# Design review: a nanobody against the HSDR_N domain

The binder covers a surface of strands and loops, bordered by a helix, where leucine, valine and tyrosine side chains lie among exposed backbone groups. This surface belongs to the N terminus of a type I restriction enzyme R protein (HSDR_N) from an uncultured bacterium.

Target sequence: MPSWVRQHFVHFLLAHKGYPQALMANEVQVQLNGTKKRCDTVLYRRDLTARMIVEYKAPEIEITQKVFDQITRYNMVLKVDYLIVSNGLQHYCCRIDYEHNSYTFLQDIPEYQNL

Starting nanobody: EVQLVESGGGLVQPGRSLTLSCAASGFSIINYIAGWYRQAPGKQRELVAAINSDSTYYADSVKGRFTISRDNAKNSIYLQMNSLRPEDTALYYCALRDTSGLGGSPGSGTYWGQGTQVTVSS

All structures are computed, and each effect on binding is judged from a structure prediction model's assessment of the interface, not measured. Numbering is sequential along each chain and follows no antibody scheme. Each mutant is made from and compared with the baseline, the best design so far.

## 1. A to R at position 95

Binder A95, at the base of CDR3, only grazes target L48. With arginine, predicted affinity decreases, and the change is dropped. R95 lies against target L48 and hydrogen bonds to the backbone of target D47, but binder Y37 loses its packing on L48. The long side chain probably disturbs a more useful contact than it adds.

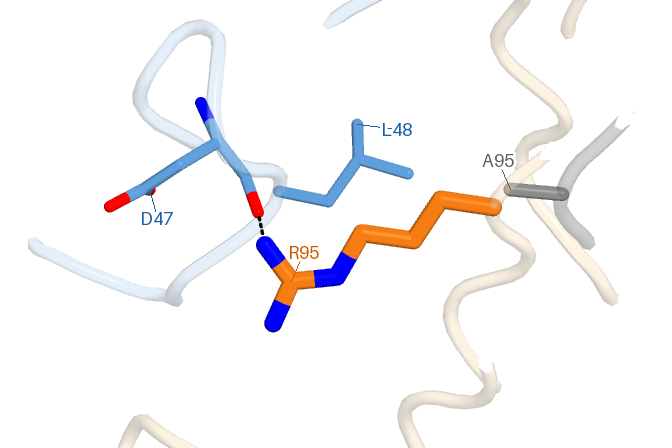
A to R at position 95 beside target D47 and L48, with the old side chain gray, the new one orange and target residues blue. In every panel, a dashed line is a polar contact in that particular model; some don't hold up in repeat predictions, and the text doesn't count them.

## 2. S to V at position 100

Binder S100 in CDR3 brushes target V28 and Q29. The mutant is expected to be a weaker binder and is set aside. It cannot be placed reliably on the target; a branched, nonpolar side chain may suit this stretch of loop poorly.

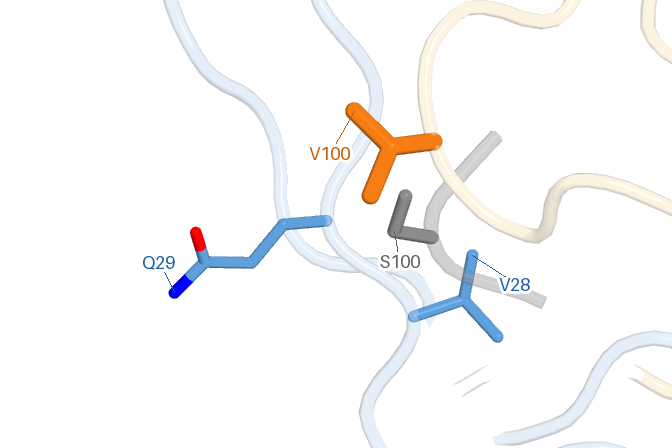
S to V at position 100, with target V28 and Q29.

## 3. D to I at position 98

Binder D98 in CDR3 makes only marginal contact with target Y44. The modelled interface deteriorates sharply with isoleucine, so aspartate stays. No dependable pose emerges. Since D98 touches so little, its role may be to shape the loop.

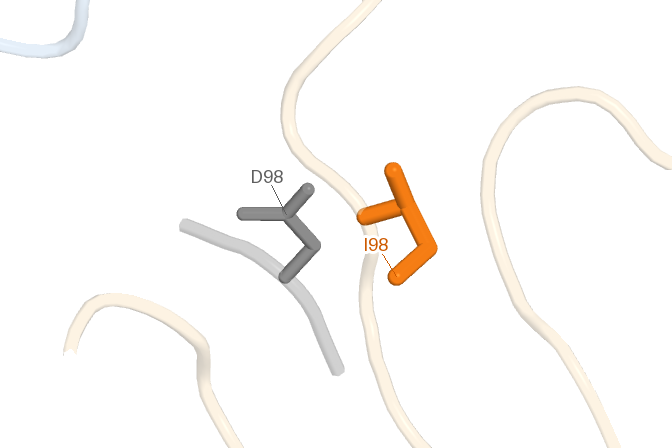
D to I at position 98, with no target residue near enough to draw.

## 4. T to S at position 99

Binder T99 in CDR3 rests against target A25. Serine is expected to reduce affinity greatly and is not kept. The mutant's placement is uncertain, but the missing methyl group plausibly supports both packing and loop conformation.

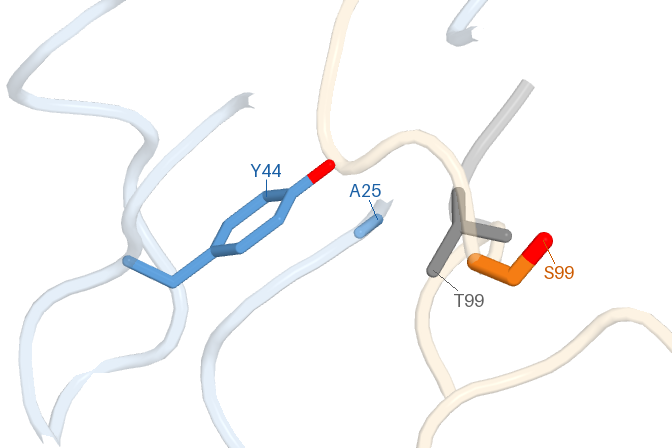
T to S at position 99, with the mutant laid onto the earlier pose beside target A25 and Y44.

## 5. G to S at position 103

Binder G103 in CDR3 has no consistent contact with the target. Predicted affinity increases greatly, and this mutant becomes the baseline. S103 has no steady partner either, but binder I33 now meets target L48, binder T99 meets target Y44, and binder P106 forms a backbone hydrogen bond with target A50. Replacing a flexible glycine probably settles the loop in a shape that helps other residues engage.

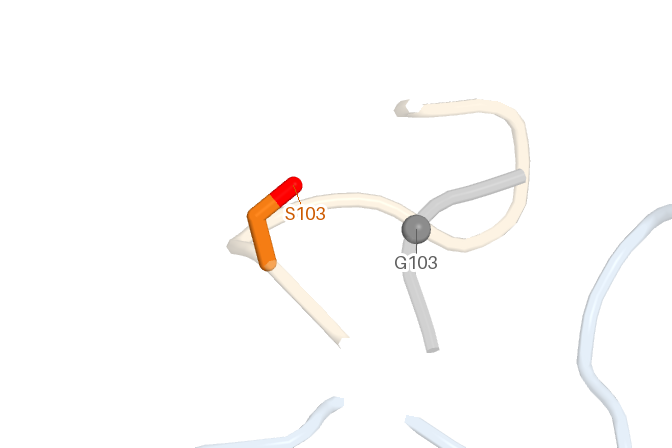
G to S at position 103, with the old binder laid onto the new pose and no target residue near enough to draw.

## 6. R to I at position 97

Binder R97 in CDR3 lies against target Y44 and L48 and hydrogen bonds to the L48 backbone. The mutant is far inferior by the score and is discarded. I97 touches both residues but cannot supply that bond. Binder I33, T99 and P106 also lose their packing on target L48, Y44 and T49, respectively, suggesting that arginine organizes its surroundings.

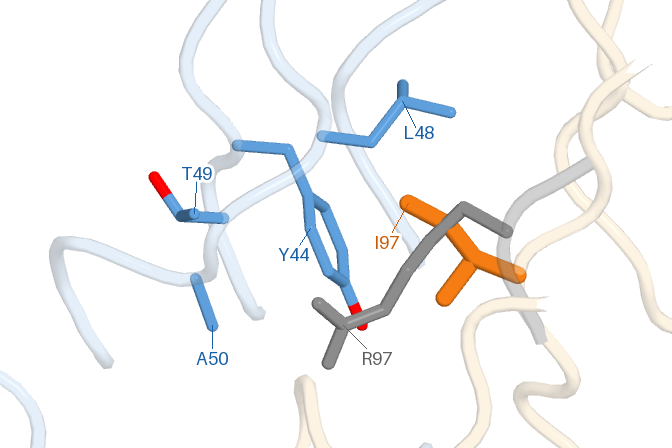
R to I at position 97, with target Y44, L48, T49 and A50.

## 7. R to V at position 97

Valine replaces the same arginine at target Y44 and L48. Predicted affinity decreases, though less than with isoleucine, and R97 remains. V97 keeps the packing but loses the hydrogen bond, and the contacts that arrived with S103 disappear. A new backbone bond between binder G101 and target Q29 may partly compensate. Nonpolar contact alone seems insufficient here.

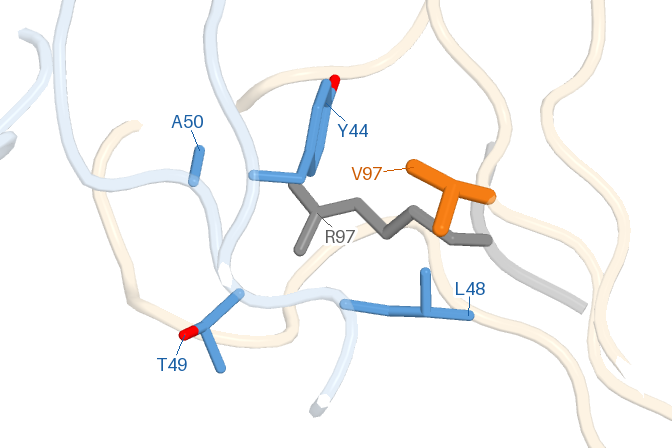
R to V at position 97, with target Y44, L48, T49 and A50.

## 8. G to T at position 101

Binder G101 in CDR3 lightly touches target V28 and Q29. The modelled interface improves, and threonine enters the baseline. T101 packs against target Q31, while binder S100 and L102 gain backbone hydrogen bonds with target Q29 and Q31, respectively. Binder P106 loses its packing on target T49. Beta-branched residues favor an extended chain, which likely helps the two backbones pair.

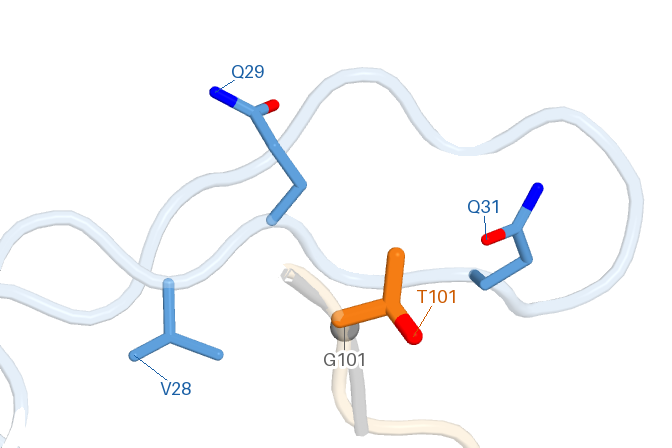
G to T at position 101, with target V28, Q29 and Q31.

## 9. A to I at position 50

Binder A50 in CDR2 just reaches target A22 and L23. Predicted affinity is essentially unchanged, so alanine stays. I50 presses on target A22, binder Y57 gains packing on target R46, and binder T110 hydrogen bonds to the backbone of target L48. The contacts do not explain the lack of benefit.

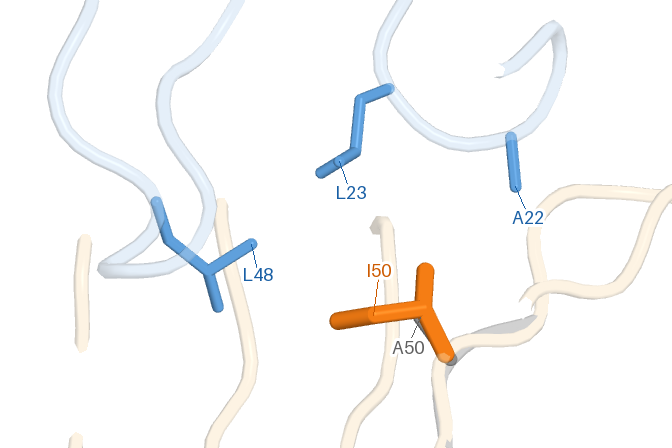
A to I at position 50, with target A22, L23 and L48.

## 10. Changes at positions 55, 57, 97 and 100

This mutant combines S to I at position 55, Y to M at position 57, R to W at position 97 and S to L at position 100. In CDR2, S55 contacts target Q21 and A22, and Y57 contacts target P20. In CDR3, R97 holds target Y44 and L48, and S100 pairs with the backbone of target Q29.

The combination is expected to be a much weaker binder and is dropped. It has no reliable pose. The earlier substitutions at 97 and 100 make those positions suspects, but no single change can be blamed.

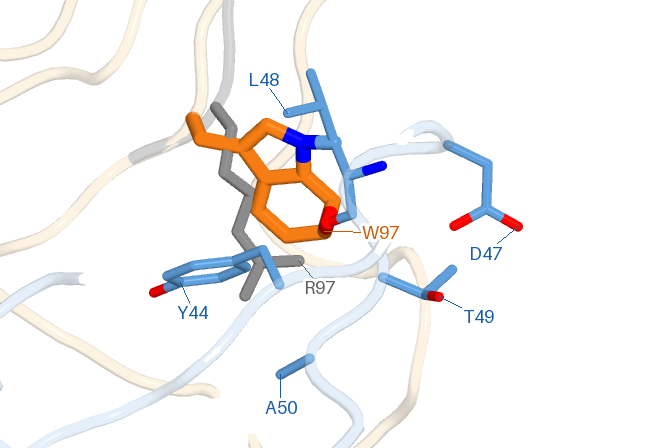
R to W at position 97, with target Y44, D47, L48, T49 and A50.

## 11. G to Q at position 107

Binder G107 in CDR3 skims target T49. The mutant is about level by the score, and the baseline stands. Q107 packs against that threonine, a contact that apparently adds little.

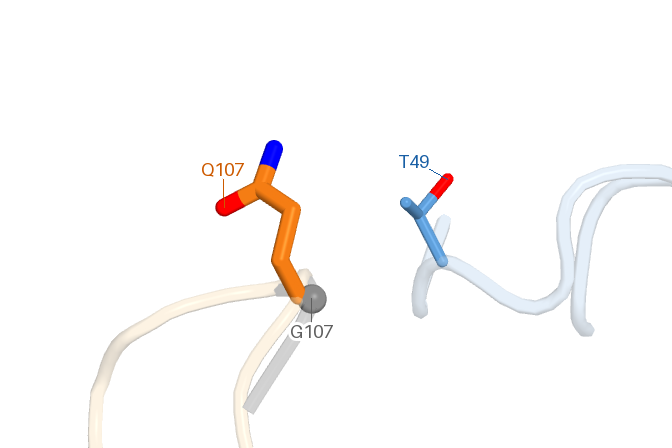
G to Q at position 107, with target T49.

## 12. L to Y at position 102

Binder L102 pairs its backbone with target Q29 and Q31 and leans on target L78. Tyrosine leaves predicted affinity about the same and is not adopted. It keeps those contacts, reaches target A50 and V80, and hydrogen bonds to the L78 backbone; binder P106 also gains packing on target A50. The backbone pairing common to both residues may matter more than the extra bulk.

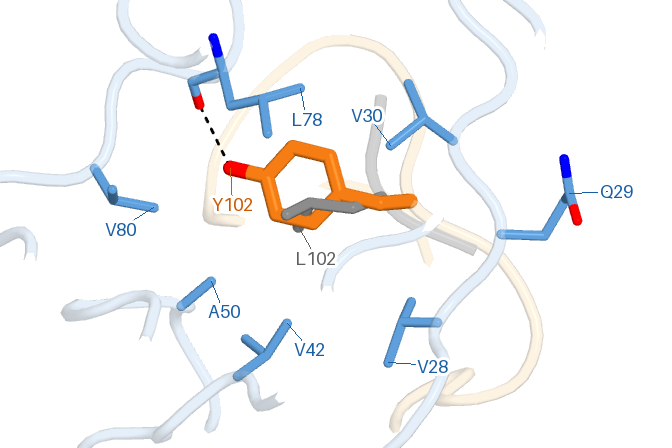
L to Y at position 102, with target V28, Q29, V30, V42, A50, L78 and V80.

## 13. Changes at positions 101, 104, 105 and 110

CDR3 receives T to I at position 101, G to P at position 104, S to P at position 105 and T to I at position 110. Beforehand, binder T101 contacts target Q31 and binder T110 contacts target L48. Binder G104 grazes target V77, L78 and K79, while binder S105 grazes only L78.

Together the changes are expected to enhance affinity, and all are carried forward. In the binder, I101 now covers target Q29 and Q31, P104 sits against target L32 and L78, and I110 spans target L48 and T49; P105 has no steady contact. Binder N52 adds a hydrogen bond to the backbone of target Q21, and binder P106 packs against target A50. The prolines may stiffen the loop while the isoleucines bury more surface, but their contributions cannot be separated here.

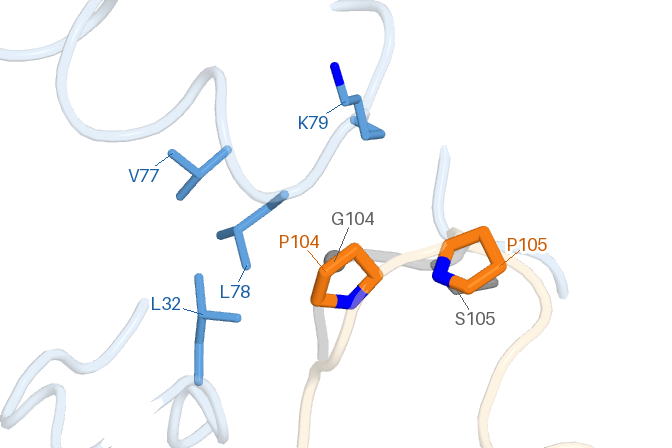
G to P at position 104 and S to P at position 105, with target L32, V77, L78 and K79.

## 14. G to V at position 107

Binder G107 still only skims target T49. With valine the modelled interface holds roughly steady, and glycine is retained. V107 rests on the threonine, but nonpolar contact there seems no more useful than glutamine's.

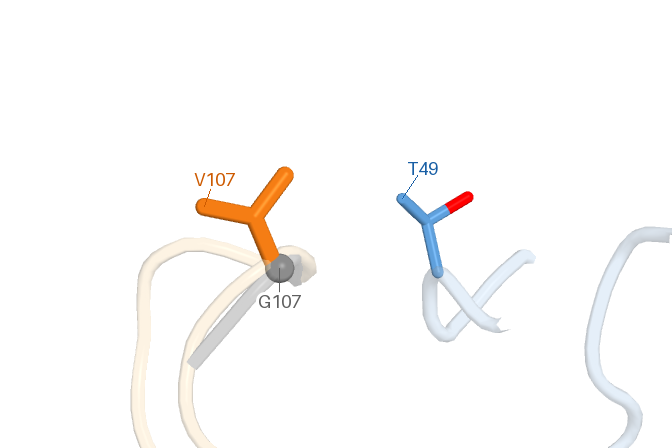
G to V at position 107, with target T49.

## 15. G to E at position 107

Glutamate replaces the same glycine beside target T49. Predicted affinity hardly moves, leaving the baseline in place. E107 makes only glancing contact with T49, while binder L102 gains packing on target I53. Position 107 appears to tolerate varied chemistry, probably because it is peripheral.

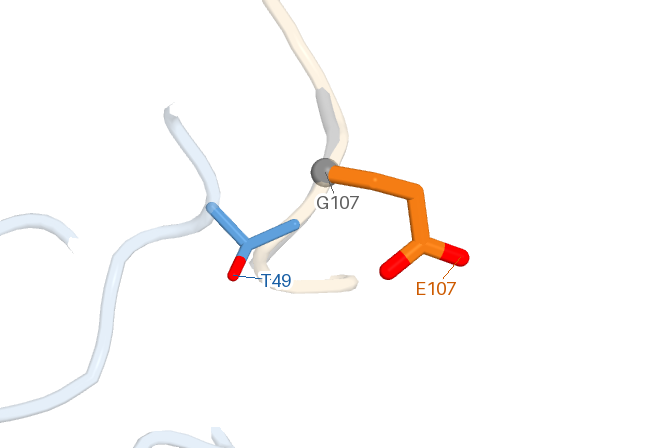
G to E at position 107, with target T49.

## 16. P to K at position 104

Binder P104 sits against target L32 and L78. Lysine is expected to reduce affinity, so proline stays. K104 keeps the contact with target L32 but trades target L78 for K79. Lost hydrophobic packing, neighboring positive charges and a looser loop could each contribute.

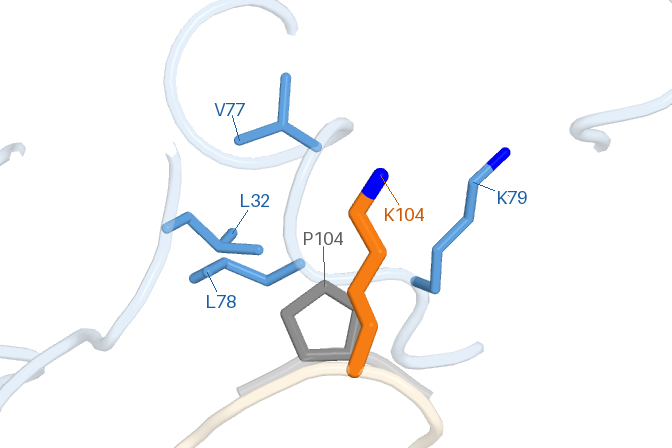
P to K at position 104, with target L32, V77, L78 and K79.

## 17. Changes at positions 34, 55, 101 and 107

The changes are A to S at position 34, S to G at position 55, I to T at position 101 and G to E at position 107. In the binder, A34 of CDR1 has no steady contact, S55 meets target Q21 and A22, I101 covers target Q29 and Q31, and G107 skims target T49.

The mutant is comparable by the score and is not carried forward. Binder S34 and E107 engage no more than their predecessors, G55 loosens its contacts, and T101 loses packing on target Q29. These losses may be offset as binder N52 hydrogen bonds to the backbone of target A22 and binder D54 meets target Q21.

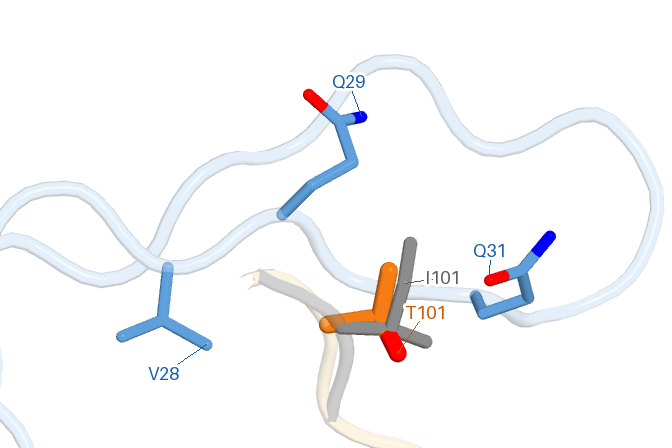
I to T at position 101, with target V28, Q29 and Q31.

## The best design and what the target wants

Mutant 13 is the best design, with a confidently modelled interface, and is expected to be a much stronger binder than the start. It differs by I101, S103, P104, P105 and I110, all in CDR3. In this complex, binder S103 also hydrogen bonds to the backbone of target Q31.

Final sequence: EVQLVESGGGLVQPGRSLTLSCAASGFSIINYIAGWYRQAPGKQRELVAAINSDSTYYADSVKGRFTISRDNAKNSIYLQMNSLRPEDTALYYCALRDTSILSPPPGSGIYWGQGTQVTVSS

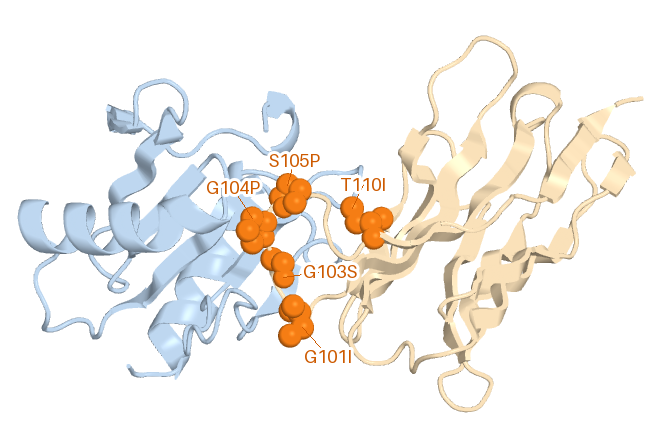
The whole final complex, with the target pale blue, the binder pale orange and side chains that differ from the start as orange spheres.

The predictions favor a binder that covers target Y44 and L48 and bonds to the nearby backbone. Binder R97 does both, supported by packing from I33, Y37, T99 and I110. In CDR2, N52, S55 and Y57 hold the target loop beginning at P20.

They also favor a CDR3 with limited flexibility: backbone pairing from binder positions 100 to 102 with target Q29 and Q31, a beta-branched residue at 101, serine at 103, and proline at 104 against target L32 and L78. Larger side chains at binder positions 50, 102 and 107 are tolerated without predicted gain.

The binder changes they disfavor are arginine at 95, lysine at 104, serine at 99, and hydrophobic replacements for R97, D98 or S100. A residue that hardly touches this target can still matter to predicted affinity, probably through the shape of the loop.